Biochemist: The target is the bacterial sulfur reduction protein DsrE: MSNTFCVTITHCKTDGDKATLGFVVANAAQGSEKQTMVFLSSDGVYCAVPEEMVKINEGGPFAPLKDLVEKFIKAGGKIYVCTPCMKKRGITEADLIEGATPAGGAALVEWLSNGSPSVAY
The starting design is a 92-residue minibinder: SNYDGYSADELIAMMRAFVENKLGIKFSENEWRQLRELAEHDRALLKIRLIALLGRDSKDYMAKAAAALQTKEGMDRFFDDFMNEAVAYANQ

In silico complex, binder last:
């Protein structure tokens, strides 16, 4: 059993609640001393784009998405962003928040193949 | 806690019965398999994953899950309350 955790997120603009809750979970895992990776794919790639992440503020018990993403990075969490999904949307590495890394599906498979538990949003 | 005397298999069976029959929520078979593995090997991560799944799949739990995930004490309290209800449901 590795000391790692993974959250996959496929929503941002399409479902702000899922984007937000995904990062709440990621922060909880990272704060519980699990090295945590968030894999952003499909619409979820926008969670790593500052111009788009700032628009997600669901309210109530949810902190703004921007605050959650920044907290996660500061705590040493890893963010991988699906490269084909970025290309489809015209997103470049320069558009991403510092601390987020373009990656292919092989990086996700490698992380999970080491026995990391995961949850999908 | 009322659930400390049960095996991992018993806890997951009661959890599943409560989630599926009382709450009307369906997790995938793979998600149940991972919860069972965590029940045996990493109870801290079991709490996180259960709370995350409930918050994802239930509007009734969404806000409570988000609040609970802010602190270890919140996660512990949520999990204890949830499992006490699941045990009570199983023993009715």
């Amino acid at each position: 059993m590795s000391n790692t955790f993974c959250v996959t997120i496929t929503h941002c603009k399409t479902d702000g609640d899922k984007a937000t809750l995904g990062f709440v979970v990621a922060n909880a895992a990272q704060g519980s001393e699990k090295q945590t990776m968030v894999f952003l794919s499909s619409d979820g790639v926008y969670c790593a784009v500052p111009e788009e992440m700032v628009k997600i503020n669901e309210g109530g018990p949810f902190a703004p998405l921007k605050d959650l993403v920044e907290k996660f990075i500061k705590a040493g969490g890893k963010i991988y962003v699906c490269t084909p999904c970025m290309k489809k949307r015209g997103i470049t590495e320069a558009d991403l928040i510092e601390g987020a890394t373009p990656a292919g599906g092989a990086a996700l498979v490698e992380w999970l193949s080491n026995g990391s538990p995961s949850v999908a949003y | 806690s009322n659930y400390d005397g049960y095996s991992a298999d018993e806890l997951i069976a009661m959890m599943r019965a409560f989630v599926e029959n009382k709450l009307g929520i369906k997790f995938s078979e793979n998600e149940w398999r991972q919860l069972r593995e965590l029940a045996e090997h990493d109870r801290a991560l079991l709490k996180i994953r259960l709370i995350a799944l409930l918050g994802r799949d239930s509007k009734d739990y969404m806000a409570k899950a988000a609040a609970a995930l802010q602190t270890k004490e919140g996660m512990d309290r949520f999990f204890d309350d949830f499992m006490n209800e699941a045990v009570a449901y199983a023993n009715q």
Where do they meet?

Structural biologist: Every structure and binding outcome here is computed, not measured. The site spans the target's helical residues from Asp17 to Ser32, strand residues Phe5 and Ser118 to Tyr121, and loop residues including Lys34, Pro61 and Phe62. The binder engages it mainly through helices 3 and 4.

Biochemist: Each trial builds on the best design so far, the parent sequence. Is the I48L, M62G variant predicted to bind more strongly?

Structural biologist: No, it appears far weaker, with no reliable pose. The binder's Ile48 grazes target Val25, Ala28, Ala29 and Ser32, while its Met62 rests on Asp17 and Phe62. Glycine removes that side chain and may loosen helix 4, though either mutation could be responsible.

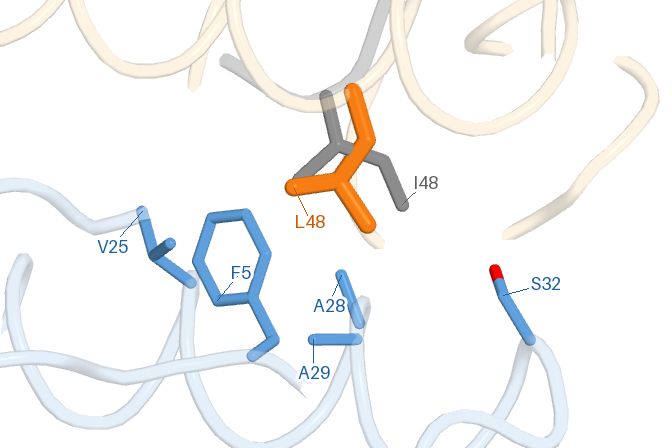
I48L near target Val25, Ala28, Ala29 and Ser32, with the old side chain gray, the new one orange and target residues blue. These views use one predicted model apiece and draw its polar contacts as dashes; the description keeps to bonds found in a majority of the models.

Biochemist: Is the effect of A44D on affinity positive, negative or null?

Structural biologist: Essentially null, as modelled. Neither side chain at this helix 3 position holds a target contact, though the binder's Ala63 slips off Pro61. The parent sequence stays.

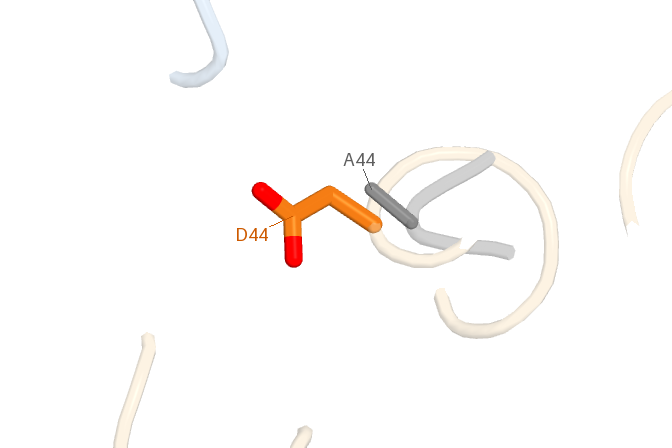
A44D, with no target residue close enough to draw.

Biochemist: Do A52V and A67E bring about stronger binding?

Structural biologist: No, predicted binding weakens sharply, and the placement becomes uncertain. The binder's Ala52 nestles against target Val25 and Val119, its backbone hydrogen bonding to Tyr121, so branched valine may not fit. Ala67 only brushes Pro61, but glutamate there could also contribute.

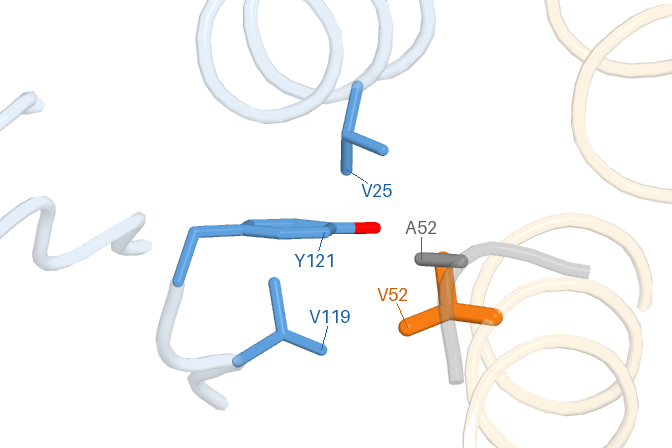
A52V among target Val25, Val119 and Tyr121.

Biochemist: Is L45V with A52L an improvement or a regression?

Structural biologist: A large predicted regression, without a dependable pose. The binder's Leu45 lies against target Phe5 and Lys34, and valine has less reach. Leucine may crowd position 52, although neither enlargement there is tested alone.

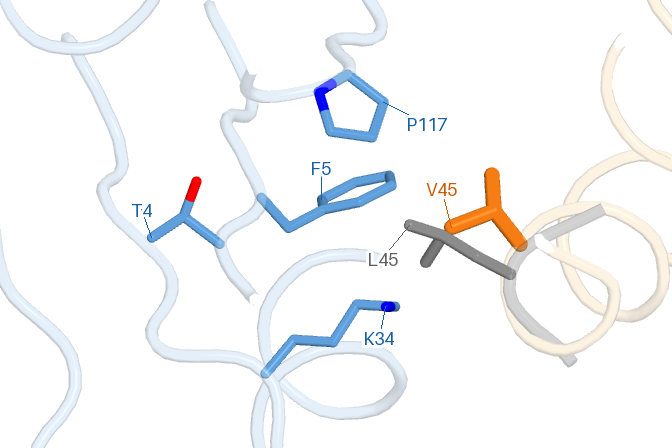
L45V near target Phe5 and Lys34.

Biochemist: Should E37K with M62A be considered a gain of binding?

Structural biologist: No, it is expected to lose a great deal, and no convincing complex emerges. The binder's Glu37 hardly reaches target Met1. Shortening Met62 seems the likelier cause, since alanine offers Phe62 little surface, but the charge reversal may matter too.

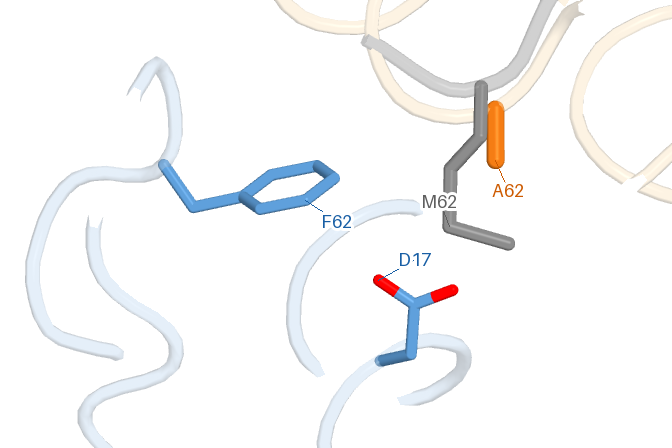
M62A beside target Asp17 and Phe62.

Biochemist: How does the D42Y, M62L variant fare?

Structural biologist: Worse in the predictions, with an uncertain pose. Tyrosine cannot keep the salt bridge from the binder's loop residue Asp42 to target Lys34. Leucine stays hydrophobic but is shorter and more branched than methionine. Their effects cannot be separated.

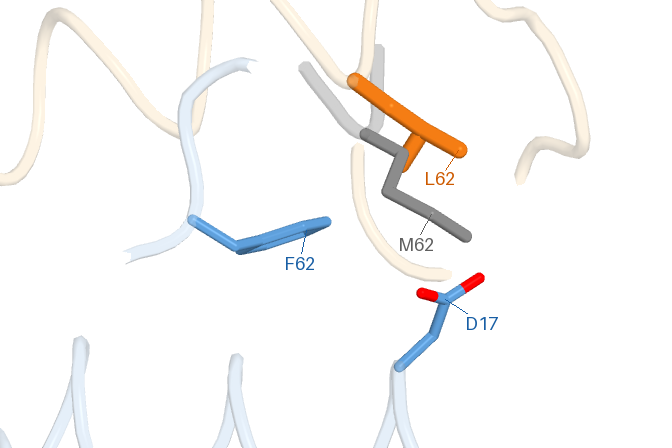
M62L, overlaid on the parent sequence's pose, near target Asp17 and Phe62.

Biochemist: Is the R56V, A67R variant predicted to bind more strongly?

Structural biologist: Yes, it appears stronger, and becomes the parent sequence. At the binder's position 56, valine gives up arginine's hydrogen bond to the target's Ala120 backbone but still leans on Tyr121. Arg67 lies against Pro61, which alanine only skimmed. Elsewhere, binder Leu38 picks up Met1 and binder Ala63 loses Pro61. This trial alone cannot apportion the credit.

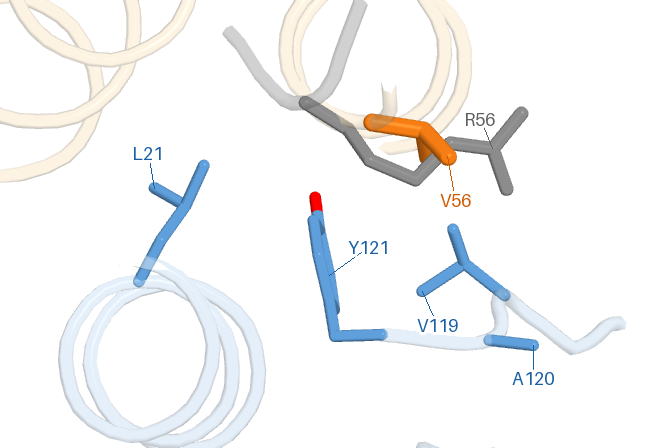
R56V near target Leu21, Val119, Ala120 and Tyr121.

Biochemist: What effect do L45K and L53F have on affinity?

Structural biologist: Strongly negative, by prediction, with no trustworthy pose. Lysine replaces the binder's hydrophobic contact with target Phe5 and brings positive charge near Lys34. Leu53 only grazes Val119 and Tyr121 in this parent sequence, yet a rigid ring might not fit there. Either could be at fault.

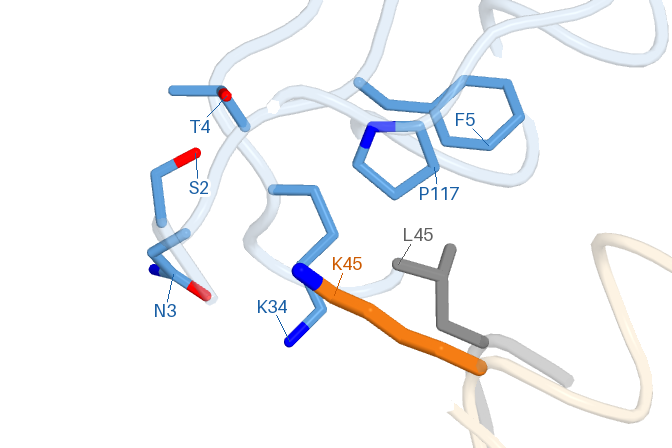
L45K, overlaid on the parent sequence's pose, near target Phe5 and Lys34.

Biochemist: Do A39L and H41N bring about stronger binding?

Structural biologist: Yes, stronger binding is predicted, and both are carried forward. Neither helix 2 position touches the target consistently, just before or after the change, so the contacts don't explain the gain.

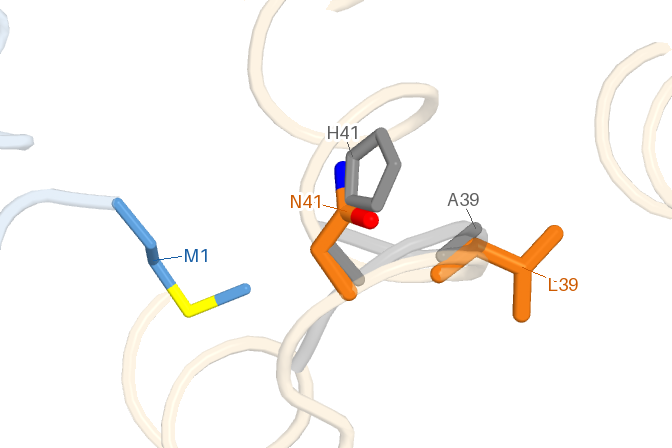
A39L and H41N, shown with target Met1.

Biochemist: Is the reversion V56R an improvement or a regression?

Structural biologist: A computed regression. Arginine regains its hydrogen bond to target Ala120 and keeps Tyr121. However, binder Asp57 loses its salt bridge to Lys18, and binder Met62 trades Lys18 and Leu21 for Phe62. Valine therefore helps in its own right, perhaps because a compact side chain lets its neighbors settle against the target helix.

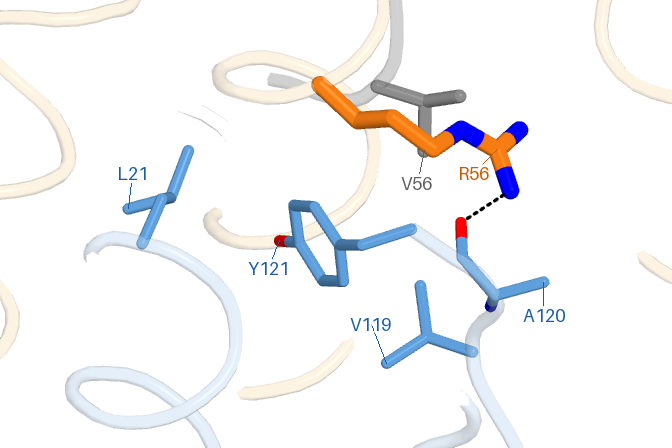
V56R near target Leu21, Val119, Ala120 and Tyr121.

Biochemist: Should M62R be considered a gain-of-binding mutation?

Structural biologist: No, it loses binding in the models. The binder's Met62 now covers target Asp17, Lys18 and Leu21. Arginine still lies along the last two and forms a salt bridge with Asp15, while binder Leu53 gains Val119. But its charge sits close to Lys18, and that repulsion may outweigh the additions.

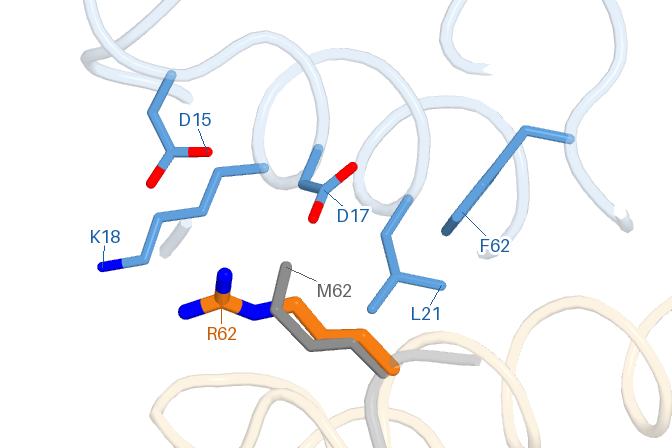
M62R among target Asp15, Asp17, Lys18, Leu21 and Phe62.

Biochemist: How does L38F with K59Q fare?

Structural biologist: Far worse, as predicted, and the pose is unresolved. Glutamine removes the charge behind binder Lys59's salt bridge to target Asp17. Phenylalanine adds bulk where binder Leu38 lightly touches Pro117. Both are plausible causes.

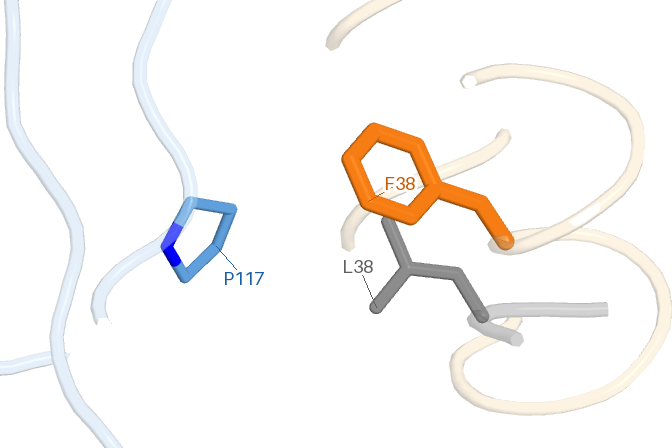
L38F beside target Pro117.

Biochemist: Is the Q70W variant predicted to bind more strongly?

Structural biologist: No, it appears much weaker. The binder's Gln70, on helix 4, hydrogen bonds to the backbone of target Pro61. Tryptophan instead rests on the target's Ala63, apparently a poor substitute for that polar anchor.

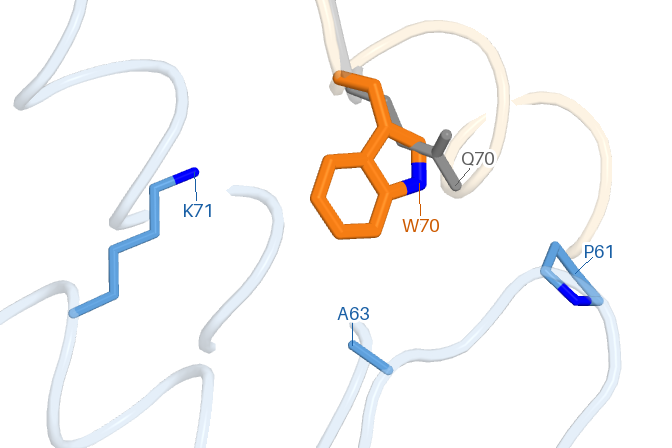
Q70W near target Pro61, Ala63 and Lys71.

Biochemist: Is the effect of K59N and A63Y positive, negative or null?

Structural biologist: The computed effect is heavily negative. The binder's Tyr63 presses on target Pro61 and Phe62, which alanine scarcely reached, but Asn59 abandons the Asp17 salt bridge. Binder Asp57 and Met62 also lose Lys18, and Arg49 loses Phe5. Both neutral replacements of Lys59 accompany large losses, suggesting its charge matters, though neither is isolated.

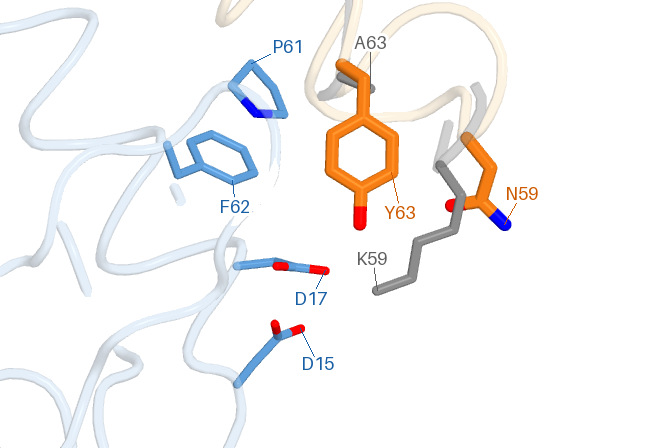
K59N and A63Y near target Asp15, Asp17, Pro61 and Phe62.

Biochemist: Do V56F and D57E bring about stronger binding?

Structural biologist: No, modelled binding falls steeply, leaving no credible pose. Phenylalanine may be too large beside target Tyr121, consistent with the arginine result. Glutamate keeps the charge of binder Asp57, but its extra length could misalign the Lys18 salt bridge. The pair leaves the cause open.

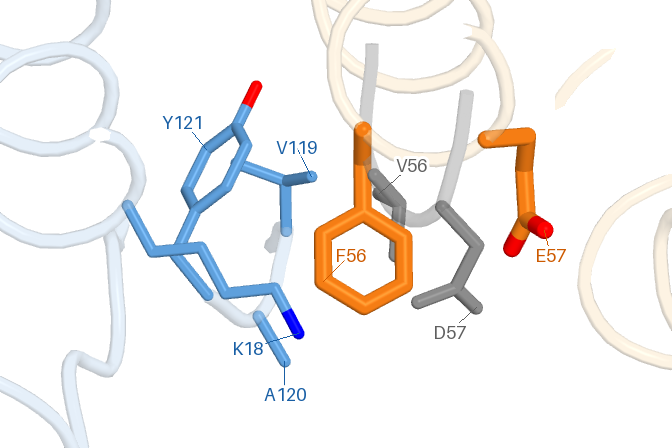
V56F and D57E near target Lys18 and Tyr121.

Biochemist: Is R49Q an improvement or a regression?

Structural biologist: A large predicted improvement, and it is kept. At this helix 3 position, glutamine preserves arginine's contact with target Phe5 and its hydrogen bond to the Ser118 backbone. The binder's Gln34 now also reaches Pro117 and hydrogen bonds to the Ser118 backbone, while Leu53 settles on Val119. A shorter, neutral side chain may make room for them.

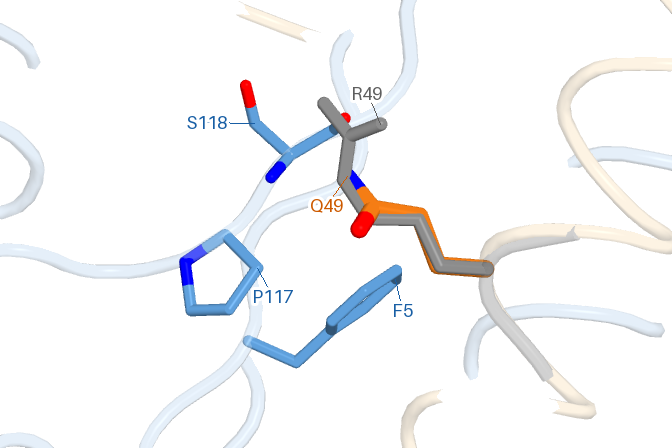
R49Q beside target Phe5, Pro117 and Ser118.

Biochemist: Which design comes out best overall?

Structural biologist: The one carrying A39L, H41N, R49Q, R56V and A67R, predicted to bind far better than the start, with a confidently modelled interface: SNYDGYSADELIAMMRAFVENKLGIKFSENEWRQLRELLENDRALLKIQLIALLGVDSKDYMAKAARALQTKEGMDRFFDDFMNEAVAYANQ

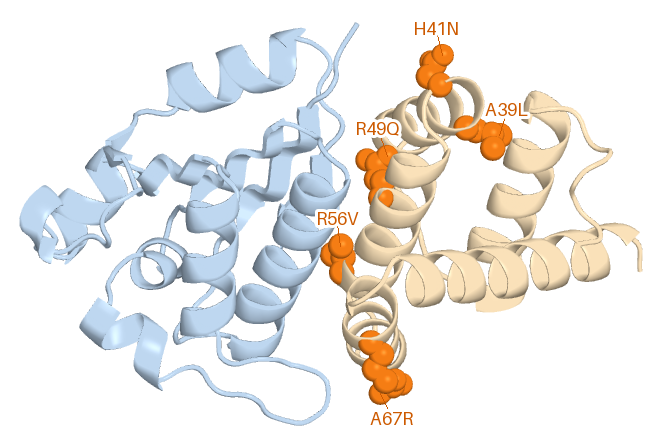
The final complex, with the target pale blue, the binder pale orange and side chains that differ from the start as orange spheres.

Biochemist: So what does this target want from a binder?

Structural biologist: The predictions favor a close-fitting hydrophobic core: binder Leu45 on target Phe5, Ile48 on Ala28, small Ala52 and Leu53 on Val119, and compact Val56 on Tyr121. Helix 4 adds flexible, uncharged Met62 across Leu21 and Phe62, Ala66 and Arg67 at Pro61, and Leu69 on Val24, Val25 and Ala28.

Around that core, they favor glutamines that hydrogen bond to the target's backbone, with Gln34 and Gln49 at Ser118 and Gln70 at Pro61. Binder Asp42 and Asp57 complement target Lys34 and Lys18. Lys59 seems worth keeping, although its salt bridge is not among the final contacts.

Single mutations argue against arginine at binder positions 49, 56 and 62, and tryptophan at 70. Paired mutations suggest, less firmly, avoiding bulk at 52, a shorter side chain at 62 and replacement of Leu45. An added hydrogen bond or salt bridge is not predicted to help here when it comes with lost neighboring contacts or a nearby like charge.